The target is a deazaflavin-dependent oxidoreductase of the nitroreductase family, from Myxococcia: MPNIRWLLALITRLHRFVYLKTGGRLGHRLGGQPMLLLHTVGRKSGQPRITPLLYVPDGDRWLVVASNAGDARPPAWWLNLREAGQGAIQVGRERHEVDARAADEAERPALWAKACAQYPNYATYEQRTERPIPVVVLTRRSA

The starting binder: DDDDFDEDKEFLLDAIVEFIRVTFRYVKEAKSSGREEFKEKFEEIIQQLIDLYVSFRNGADEESVLVKLYNIADKFVIII

Predicted complex (target, then binder):
Amino acid sequence: MPNIRWLLALITRLHRFVYLKTGGRLGHRLGGQPMLLLHTVGRKSGQPRITPLLYVPDGDRWLVVASNAGDARPPAWWLNLREAGQGAIQVGRERHEVDARAADEAERPALWAKACAQYPNYATYEQRTERPIPVVVLTRRSA
Amino acid sequence: DDDDFDEDKEFLLDAIVEFIRVTFRYVKEAKSSGREEFKEKFEEIIQQLIDLYVSFRNGADEESVLVKLYNIADKFVIII
């Protein structure tokens, strides 16, 4: 598979640019999937990070899957988010402060099934790695 | 609002060029593996990107280019 990393880097940069530049008018859907921007702080650098992610709606919550496209290493955004326990998201034109946690063993099977129903490629990514893929639950922080 | 420092235009022009290069590699892979339908779809995307690049260099509106580029990227993601 040539250039998958180059493709992902290109699409990520373009997607982030478009989403930010248009204030969410564009970028909130890609490849037929709903997308959000996750705002975290780099755990080592202290620098702001903005990552476009597919999300799965779950009532008033948002699920994001830390698959790193099947890479055995966890994605940096999850490591940063786990360290802070909270972050912010942009969903379309709206911004929300969120608490973040990994789904526990009791709830993960149902949430994983829901994610795979929306984006079947997650099941393929699970086959590529022996590490459990976290399902991250984002919950809106109330005023 | 200074046009001499249009970093967004430079970003978009660079992204289009990089996109053409990446898509061309997908054309080569599809050709070598005999997948003619995919080869044709990727070739169509390259033509759209070339046309977009030329139009942008010739003064096309930046927002219209941004919209078109994003729509091309969306189409690409659906193909793969």

The site is the target's largely hydrophobic N-terminal helical stretch, Asn3 to Thr22, and the following loop through Gly32. The binder faces it with helices 1 and 3. All structures and binding effects here are computed predictions, not measurements.

Each trial alters the incumbent, the best design so far. Replacements are always in the binder, and target residues are marked as such.

## Trial 1: position 18

What does Glu18Phe do? Glu18, in helix 1, touches target Leu10 and forms a salt bridge with target Arg13.

Result: Predicted binding is much weaker, with no reliable pose. Losing the charge that complements the arginine is a likely cause.

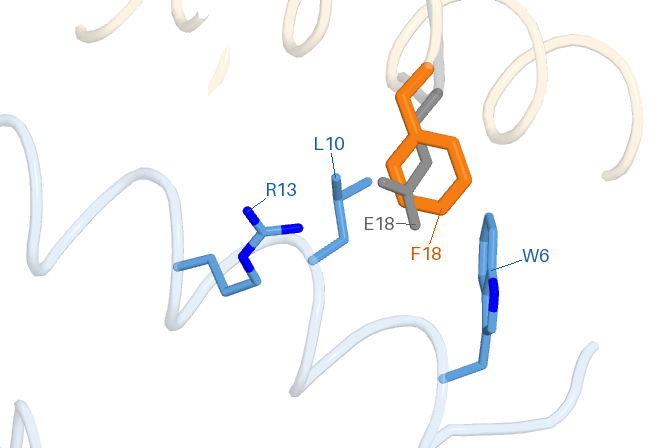
Glu18Phe near target Trp6, Leu10 and Arg13, with the old side chain gray, the new one orange and target residues blue. Only one of the repeated predictions is pictured each time, with dashes for its possible hydrogen bonds; the text follows the consensus of the predictions, so the two can differ.

## Trial 2: positions 11, 21, 69, 77

How does Phe11Ser + Arg21Phe + Leu69Phe + Val77Ser fare? Phe11 meets target Leu14 and Phe17, Leu69 target Leu14, and Val77 target Leu30 and Gly31. Arg21 has no steady partner.

Result: The variant is far inferior by the score and cannot be placed with confidence. The serines may strip away too much hydrophobic surface.

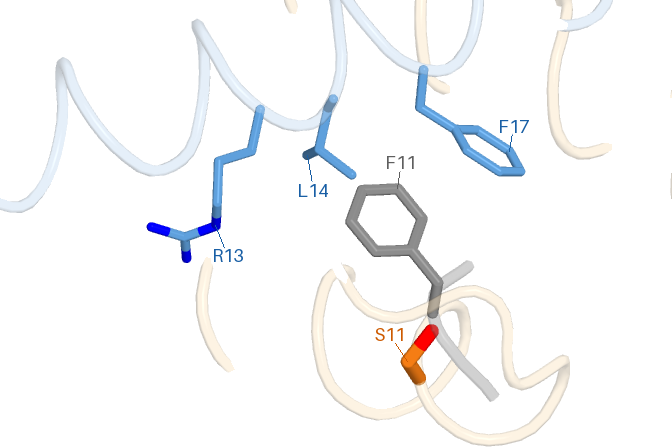
Phe11Ser near target Arg13, Leu14 and Phe17.

## Trial 3: positions 19, 29, 63, 76

What follows from Phe19Leu + Glu29Gln + Glu63Lys + Phe76Tyr? Phe19 touches target Leu10, Glu29 target Pro2, and Phe76 target Leu7. Glu63 pairs with target Arg25.

Result: Predicted binding is weaker. Leu19 keeps its contact and Tyr76 adds target Ile11, but Lys63 puts a positive charge beside target Arg25, and Glu18 loses its salt bridge. Electrostatics may be responsible.

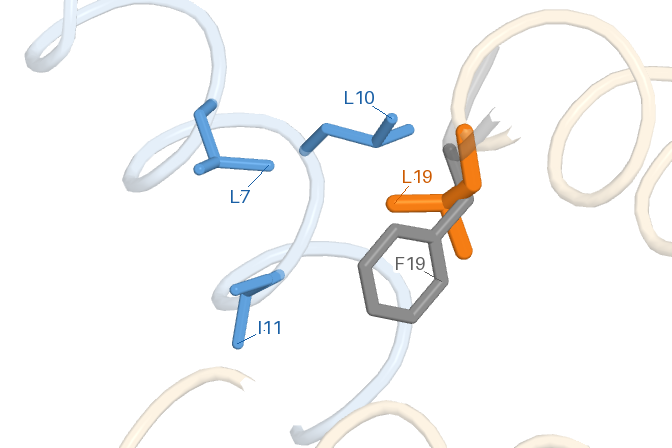
Phe19Leu near target Leu7, Leu10 and Ile11.

## Trial 4: position 78

What about Ile78Lys? Ile78, in helix 3, rests against target Gly31.

Result: By the score, it is far inferior. Lysine keeps that contact, but Phe11 loses target Leu14, and Leu66 loses target Val18 and Lys21. Isoleucine may help seat the binder, though the local contact does not show how.

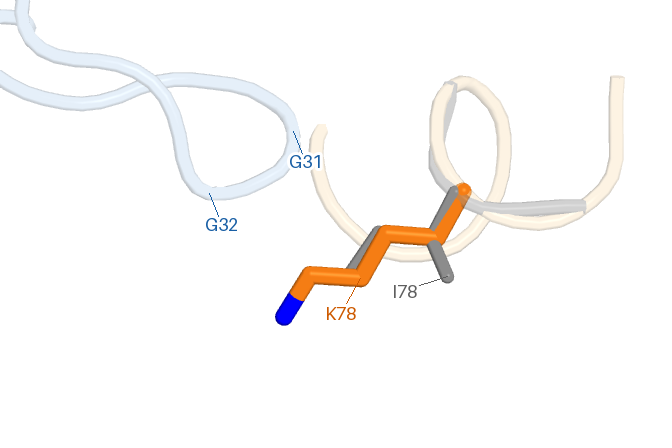
Ile78Lys near target Gly31 and Gly32.

## Trial 5: positions 22, 25, 70, 77

How does Val22Ala + Arg25Phe + Tyr70Met + Val77Thr compare? Val22 touches target Leu7, Arg25 hydrogen-bonds to target Asn3, and Val77 meets target Leu30 and Gly31. Tyr70 lies against target His15, Val18, Gly27 and Leu30 and hydrogen-bonds to the target's Arg29 backbone.

Result: This set is inferior by the score. Met70 retains only target Val18, Thr77 hardly reaches the loop, and both hydrogen bonds disappear. Thinner packing plausibly contributes.

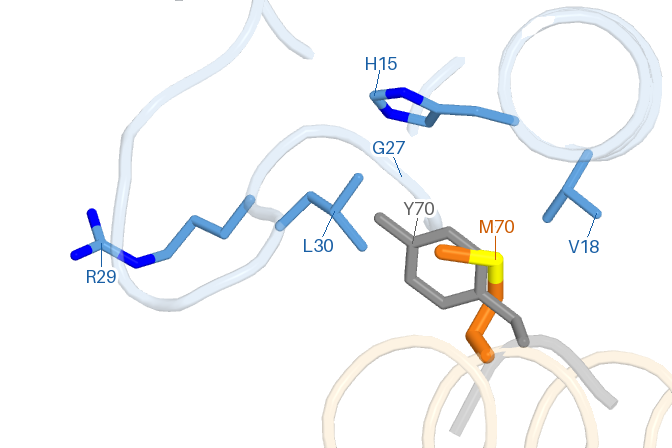
Tyr70Met near target His15, Val18, Gly27 and Leu30.

## Trial 6: positions 4, 26, 70, 80

What does Asp4Glu + Tyr26Leu + Tyr70Phe + Ile80Val do? Asp4 has no steady partner. Tyr26 grazes target Pro2, Ile4 and Leu7, Ile80 grazes target Leu7, and Tyr70 sits between the target's helix and loop.

Result: Predicted binding is much stronger, and this becomes the incumbent. Phe70 keeps the ring's packing without the hydrogen bond. Leu26 meets target Asn3, Val80 meets target Ile4 and Leu7, and Phe19 adds target Leu7, Ile11 and Leu14. Smaller side chains may let the helices settle closer, but no single replacement can be credited.

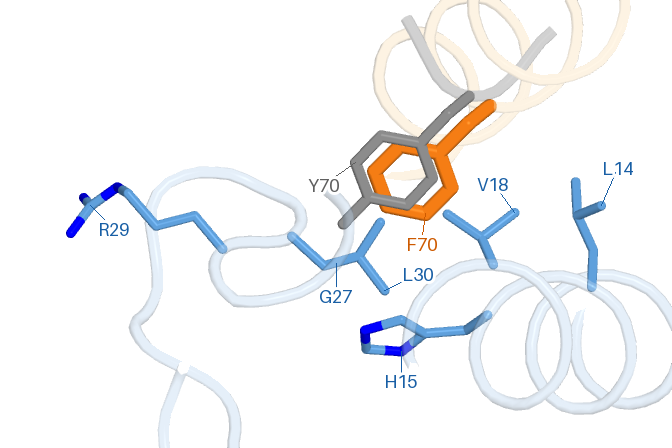
Tyr70Phe near target His15, Val18, Gly27 and Leu30.

## Trial 7: position 12

What happens with Leu12Phe? Leu12, in helix 1, touches target Phe17.

Result: Predicted binding weakens. The pose shifts, Phe12 finds no steady partner, and Asp8 loses its salt bridge to target Lys21. Binder Phe5 now meets target Phe17. The larger ring may not fit the original arrangement.

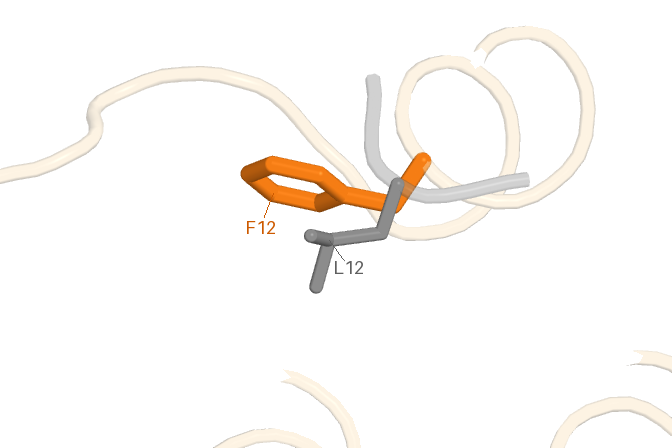
Leu12Phe, with the old binder laid onto the new pose and no target residue close enough to draw.

## Trial 8: position 15

How does Ala15Gln fare? Ala15, in helix 1, has no steady target contact.

Result: It is far inferior by the score. Glutamine touches target Leu10 and hydrogen-bonds to target Arg13, and Ile79 gains contacts outside the site. However, Phe11, Val22 and Leu66 all lose hydrophobic partners, suggesting that the longer side chain disturbs the packing.

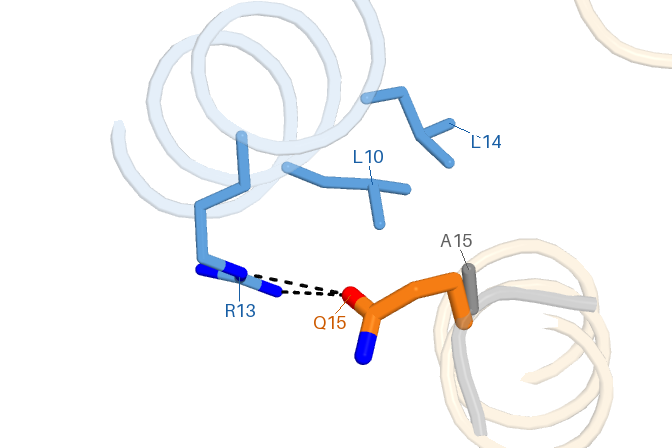
Ala15Gln near target Leu10, Arg13 and Leu14.

## Trial 9: positions 8, 19, 69, 70

What comes of Asp8Val + Phe19Trp + Leu69Thr + Phe70Leu? Asp8 pairs with target Lys21. Phe19 covers target Leu7, Leu10, Ile11 and Leu14, Leu69 touches target Leu14, and Phe70 spans the target's helix and loop.

Result: Much weaker binding is predicted. The salt bridges from positions 8 and 18 vanish, Trp19 loses target Leu10, Thr69 only brushes its partner, and Leu70 trades target Gly27 and Leu30 for target Leu26. Any of these could matter.

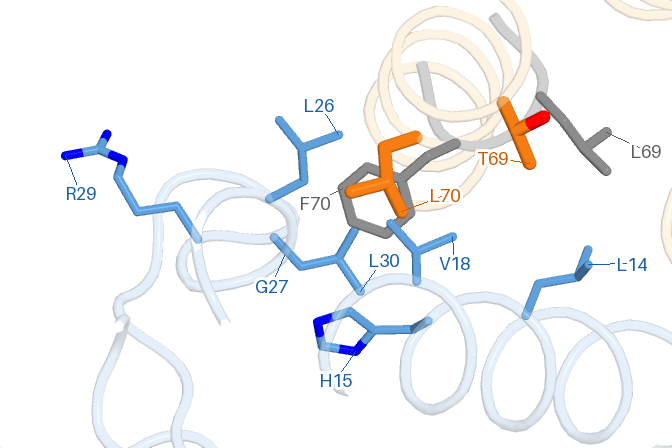
Phe70Leu and Leu69Thr near target Leu14, His15, Val18 and Leu30.

## Trial 10: position 45

What does Ile45Leu do? Ile45, in helix 2, has no steady target contact.

Result: The variant is superior by the score and becomes the incumbent. Leu45 makes no steady contact either, but binder Leu26 gains target Leu7. The effect is probably indirect, perhaps through the binder's internal packing.

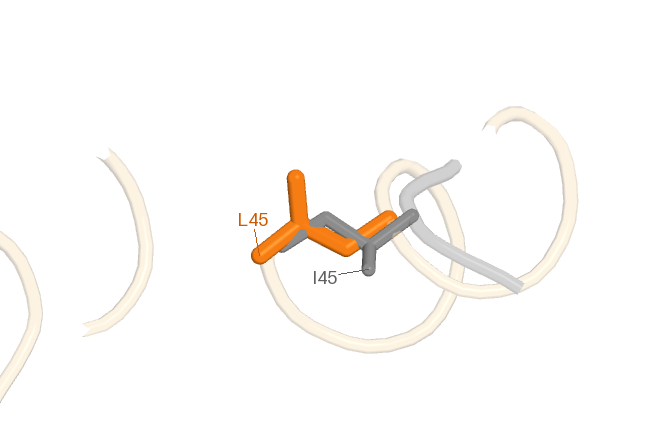
Ile45Leu, with no target residue close enough to draw.

## Trial 11: positions 22, 65, 74, 76

How does Val22Ala + Val65Thr + Asp74Asn + Phe76Leu compare? Val22 now touches target Asn3, Trp6, Leu7 and Leu10, and Phe76 target Leu7. Asp74 meets target Leu30 and hydrogen-bonds to the target's Gly31 backbone. Val65 has no steady partner.

Result: Predicted binding is far weaker. Ala22 keeps only target Trp6, Leu76 loses contact, and Asn74 retains just the hydrogen bond. The smaller side chains at 22 and 76 likely leave target Leu7 poorly covered.

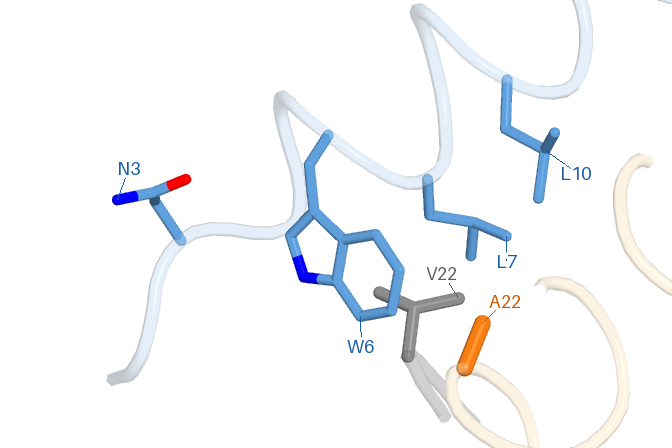
Val22Ala near target Asn3, Trp6, Leu7 and Leu10.

## Trial 12: positions 8, 19, 63, 69

What about Asp8Thr + Phe19Leu + Glu63Asn + Leu69Pro? Asp8 and Glu63 pair with target Lys21 and Arg25, while Phe19 and Leu69 share target Leu14.

Result: By the score it is far inferior, and no dependable pose emerges. Both acidic partners are gone, and proline may disrupt helix 3.

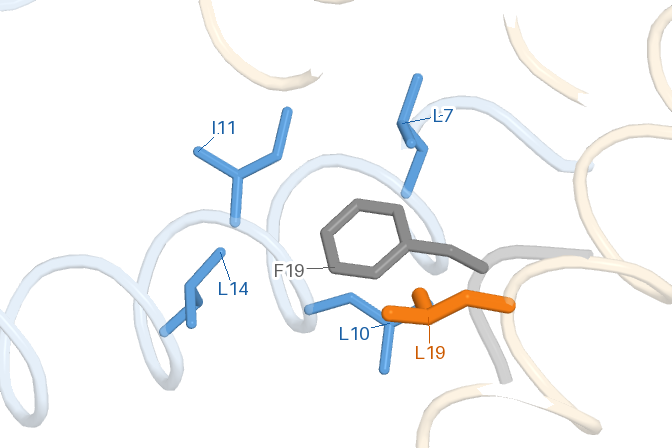
Phe19Leu, laid onto the earlier design's pose, near target Leu7, Leu10, Ile11 and Leu14.

## Trial 13: positions 8, 11, 66, 73

What follows from Asp8Glu + Phe11Ile + Leu66Glu + Ala73Ser? Asp8, Phe11 and Leu66 surround target Phe17, with Leu66 also touching target Val18. Ala73 grazes target Ile11 and Leu14.

Result: Predicted binding becomes much weaker, and the pose is uncertain. Placing glutamate against a hydrophobic patch is one plausible cause.

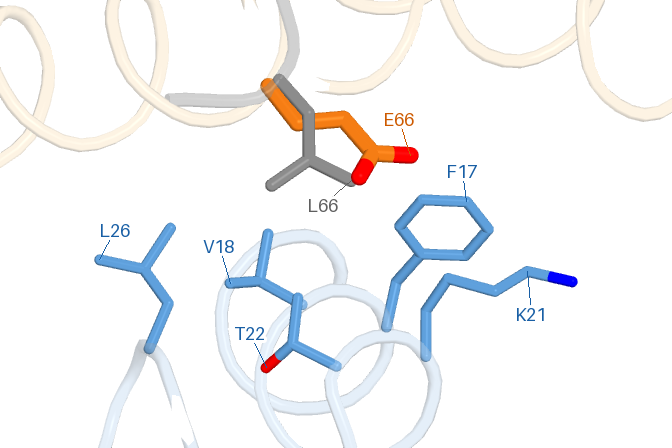
Leu66Glu, laid onto the earlier design's pose, near target Phe17, Val18 and Lys21.

## Trial 14: positions 18, 25, 29, 74

How does Glu18Lys + Arg25Tyr + Glu29Lys + Asp74Ser fare? Glu18 pairs with target Arg13, and Arg25 touches target Asn3 and Trp6. Glu29 hydrogen-bonds to target Asn3, and Asp74 to target Gly31.

Result: The set is far inferior by the score. Lys18 faces target Arg13, probably repelling it. Both hydrogen bonds go, Tyr25 only skims target Pro2, and binder Leu26 loses its packing.

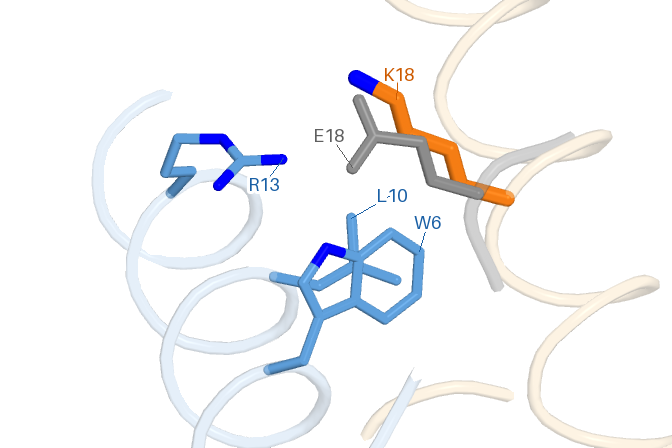
Glu18Lys near target Trp6, Leu10 and Arg13.

## Trial 15: positions 19, 29, 35, 76

What does Phe19His + Glu29Asp + Arg35Ile + Phe76Tyr do? Phe19 covers the target's hydrophobic helix face, Glu29 meets target Met1 and Asn3, and Phe76 target Leu7. Arg35 has no steady partner.

Result: Much weaker binding is predicted. His19 keeps only target Leu10, Asp29 loses contact, and Glu18's salt bridge breaks, although Tyr76 adds target Ile11. A polar ring probably suits this face poorly.

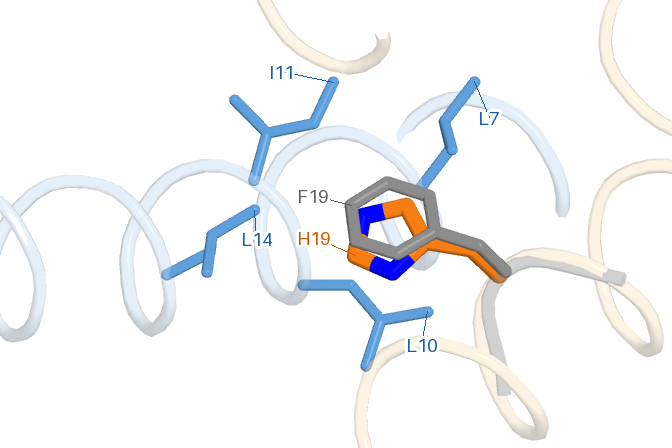
Phe19His near target Leu7, Leu10, Ile11 and Leu14.

## Trial 16: positions 22, 25, 29, 63

What happens with Val22Leu + Arg25Lys + Glu29Met + Glu63Asp? Val22, Arg25 and Glu29 gather around target Asn3, and Glu63 pairs with target Arg25.

Result: Predicted binding is far weaker. Asp63 preserves the salt bridge, but Leu22 loses target Asn3 and Leu10, Lys25 loses target Trp6, and Met29 makes no hydrogen bond. This region may depend on exact shape.

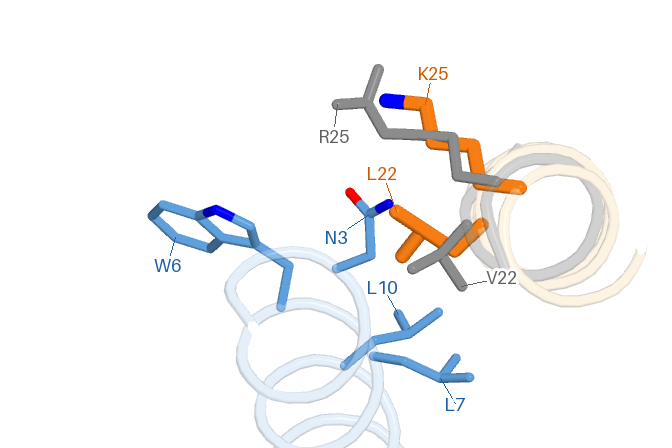
Val22Leu and Arg25Lys near target Asn3, Trp6, Leu7 and Leu10.

## Trial 17: positions 19, 21, 25, 70

How does Phe19Tyr + Arg21Trp + Arg25Gln + Phe70Met compare? Phe19 covers the target's helix face, Arg21 and Arg25 touch target Trp6, and Phe70 spans the target's helix and loop.

Result: It is inferior by the score. Tyr19 and Trp21 keep their partners, but Gln25 makes only glancing contact and Met70 loses target Gly27 and Leu30. A looser hold on the loop may contribute.

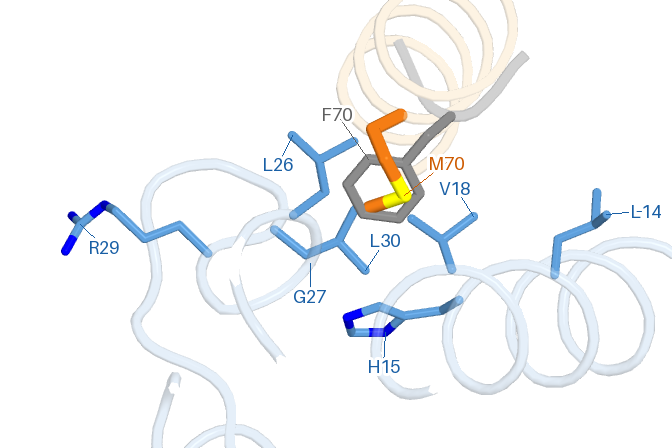
Phe70Met near target His15, Val18, Gly27 and Leu30.

## Trial 18: position 70

What about Phe70Glu? The ring lies against target His15, Val18, Gly27 and Leu30.

Result: Predicted binding is much weaker. Glutamate touches target Leu26 and hydrogen-bonds to the target's Gly27 backbone, but gives up the ring's packing. That bond apparently cannot compensate for putting a charge in largely nonpolar surroundings.

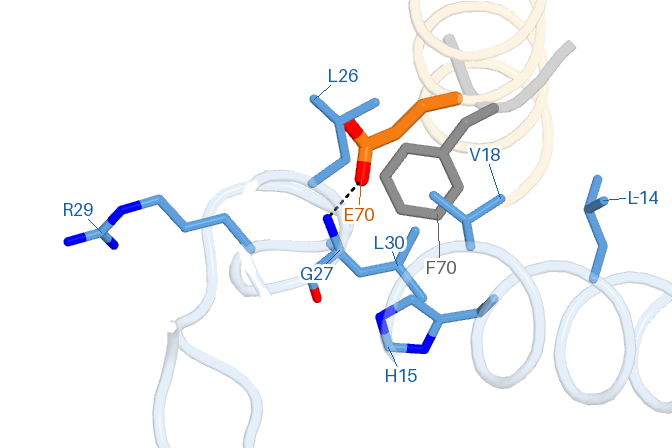
Phe70Glu near target His15, Val18, Leu26, Gly27 and Leu30.

## Trial 19: positions 8, 12, 70, 73

What comes of Asp8Trp + Leu12Ile + Phe70Asp + Ala73Trp? Asp8 pairs with target Lys21, Leu12 touches target Phe17, Phe70 spans the target's helix and loop, and Ala73 grazes target Ile11 and Leu14.

Result: The variant is far inferior by the score, with no trustworthy pose. Charge at 70, crowding at 73 and removal of the salt bridge could all contribute.

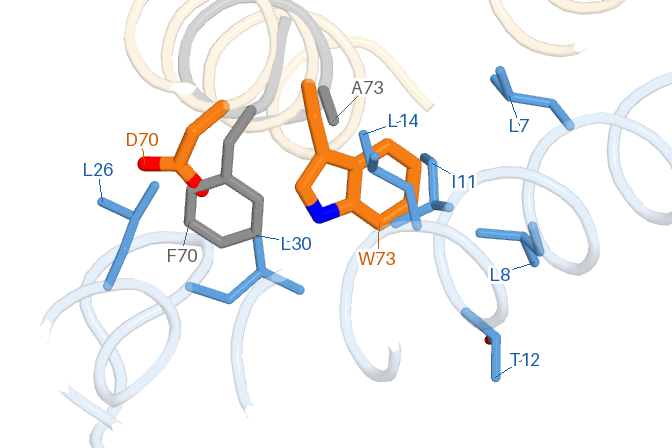
Phe70Asp and Ala73Trp, laid onto the earlier design's pose, near target Ile11, Leu14 and Leu30.

## The final design

The best design comes from trial 10: DDDEFDEDKEFLLDAIVEFIRVTFRLVKEAKSSGREEFKEKFEELIQQLIDLYVSFRNGADEESVLVKLFNIADKFVIIV

It carries Asp4Glu + Tyr26Leu + Ile45Leu + Tyr70Phe + Ile80Val. Its modelled interface is confident, and predicted binding is much stronger than at the start.

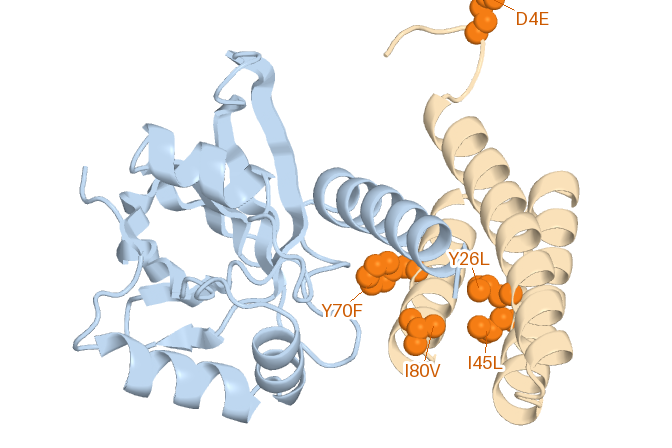
The whole final complex, target pale blue and binder pale orange, with side chains that differ from the start as orange spheres.

## What the target wants

The predictions favor a close-fitting hydrophobic face. Phe19 covers target Leu7, Leu10, Ile11 and Leu14, while the compact Val22, Leu26 and Val80 join Phe76 near the target's N-terminus. Phe11, Leu12, Leu66 and Leu69 surround target Leu14, Phe17 and Val18. An aromatic ring at 70 bridges the target's helix and loop, with Val77 alongside.

At the edges, they favor acidic residues at 8, 18 and 63, opposite target Lys21, Arg13 and Arg25, and hydrogen bonds from Glu29 and Asp74 to target Asn3 and Gly31. Leucine is preferred to isoleucine at 45, away from the interface.

Single replacements argue against phenylalanine at 12 or 18, glutamine at 15, glutamate at 70 and lysine at 78. Combined replacements warn, less conclusively, against like charges facing the target's arginines and polar side chains on the hydrophobic face. A new hydrogen bond is not expected to repay lost packing here.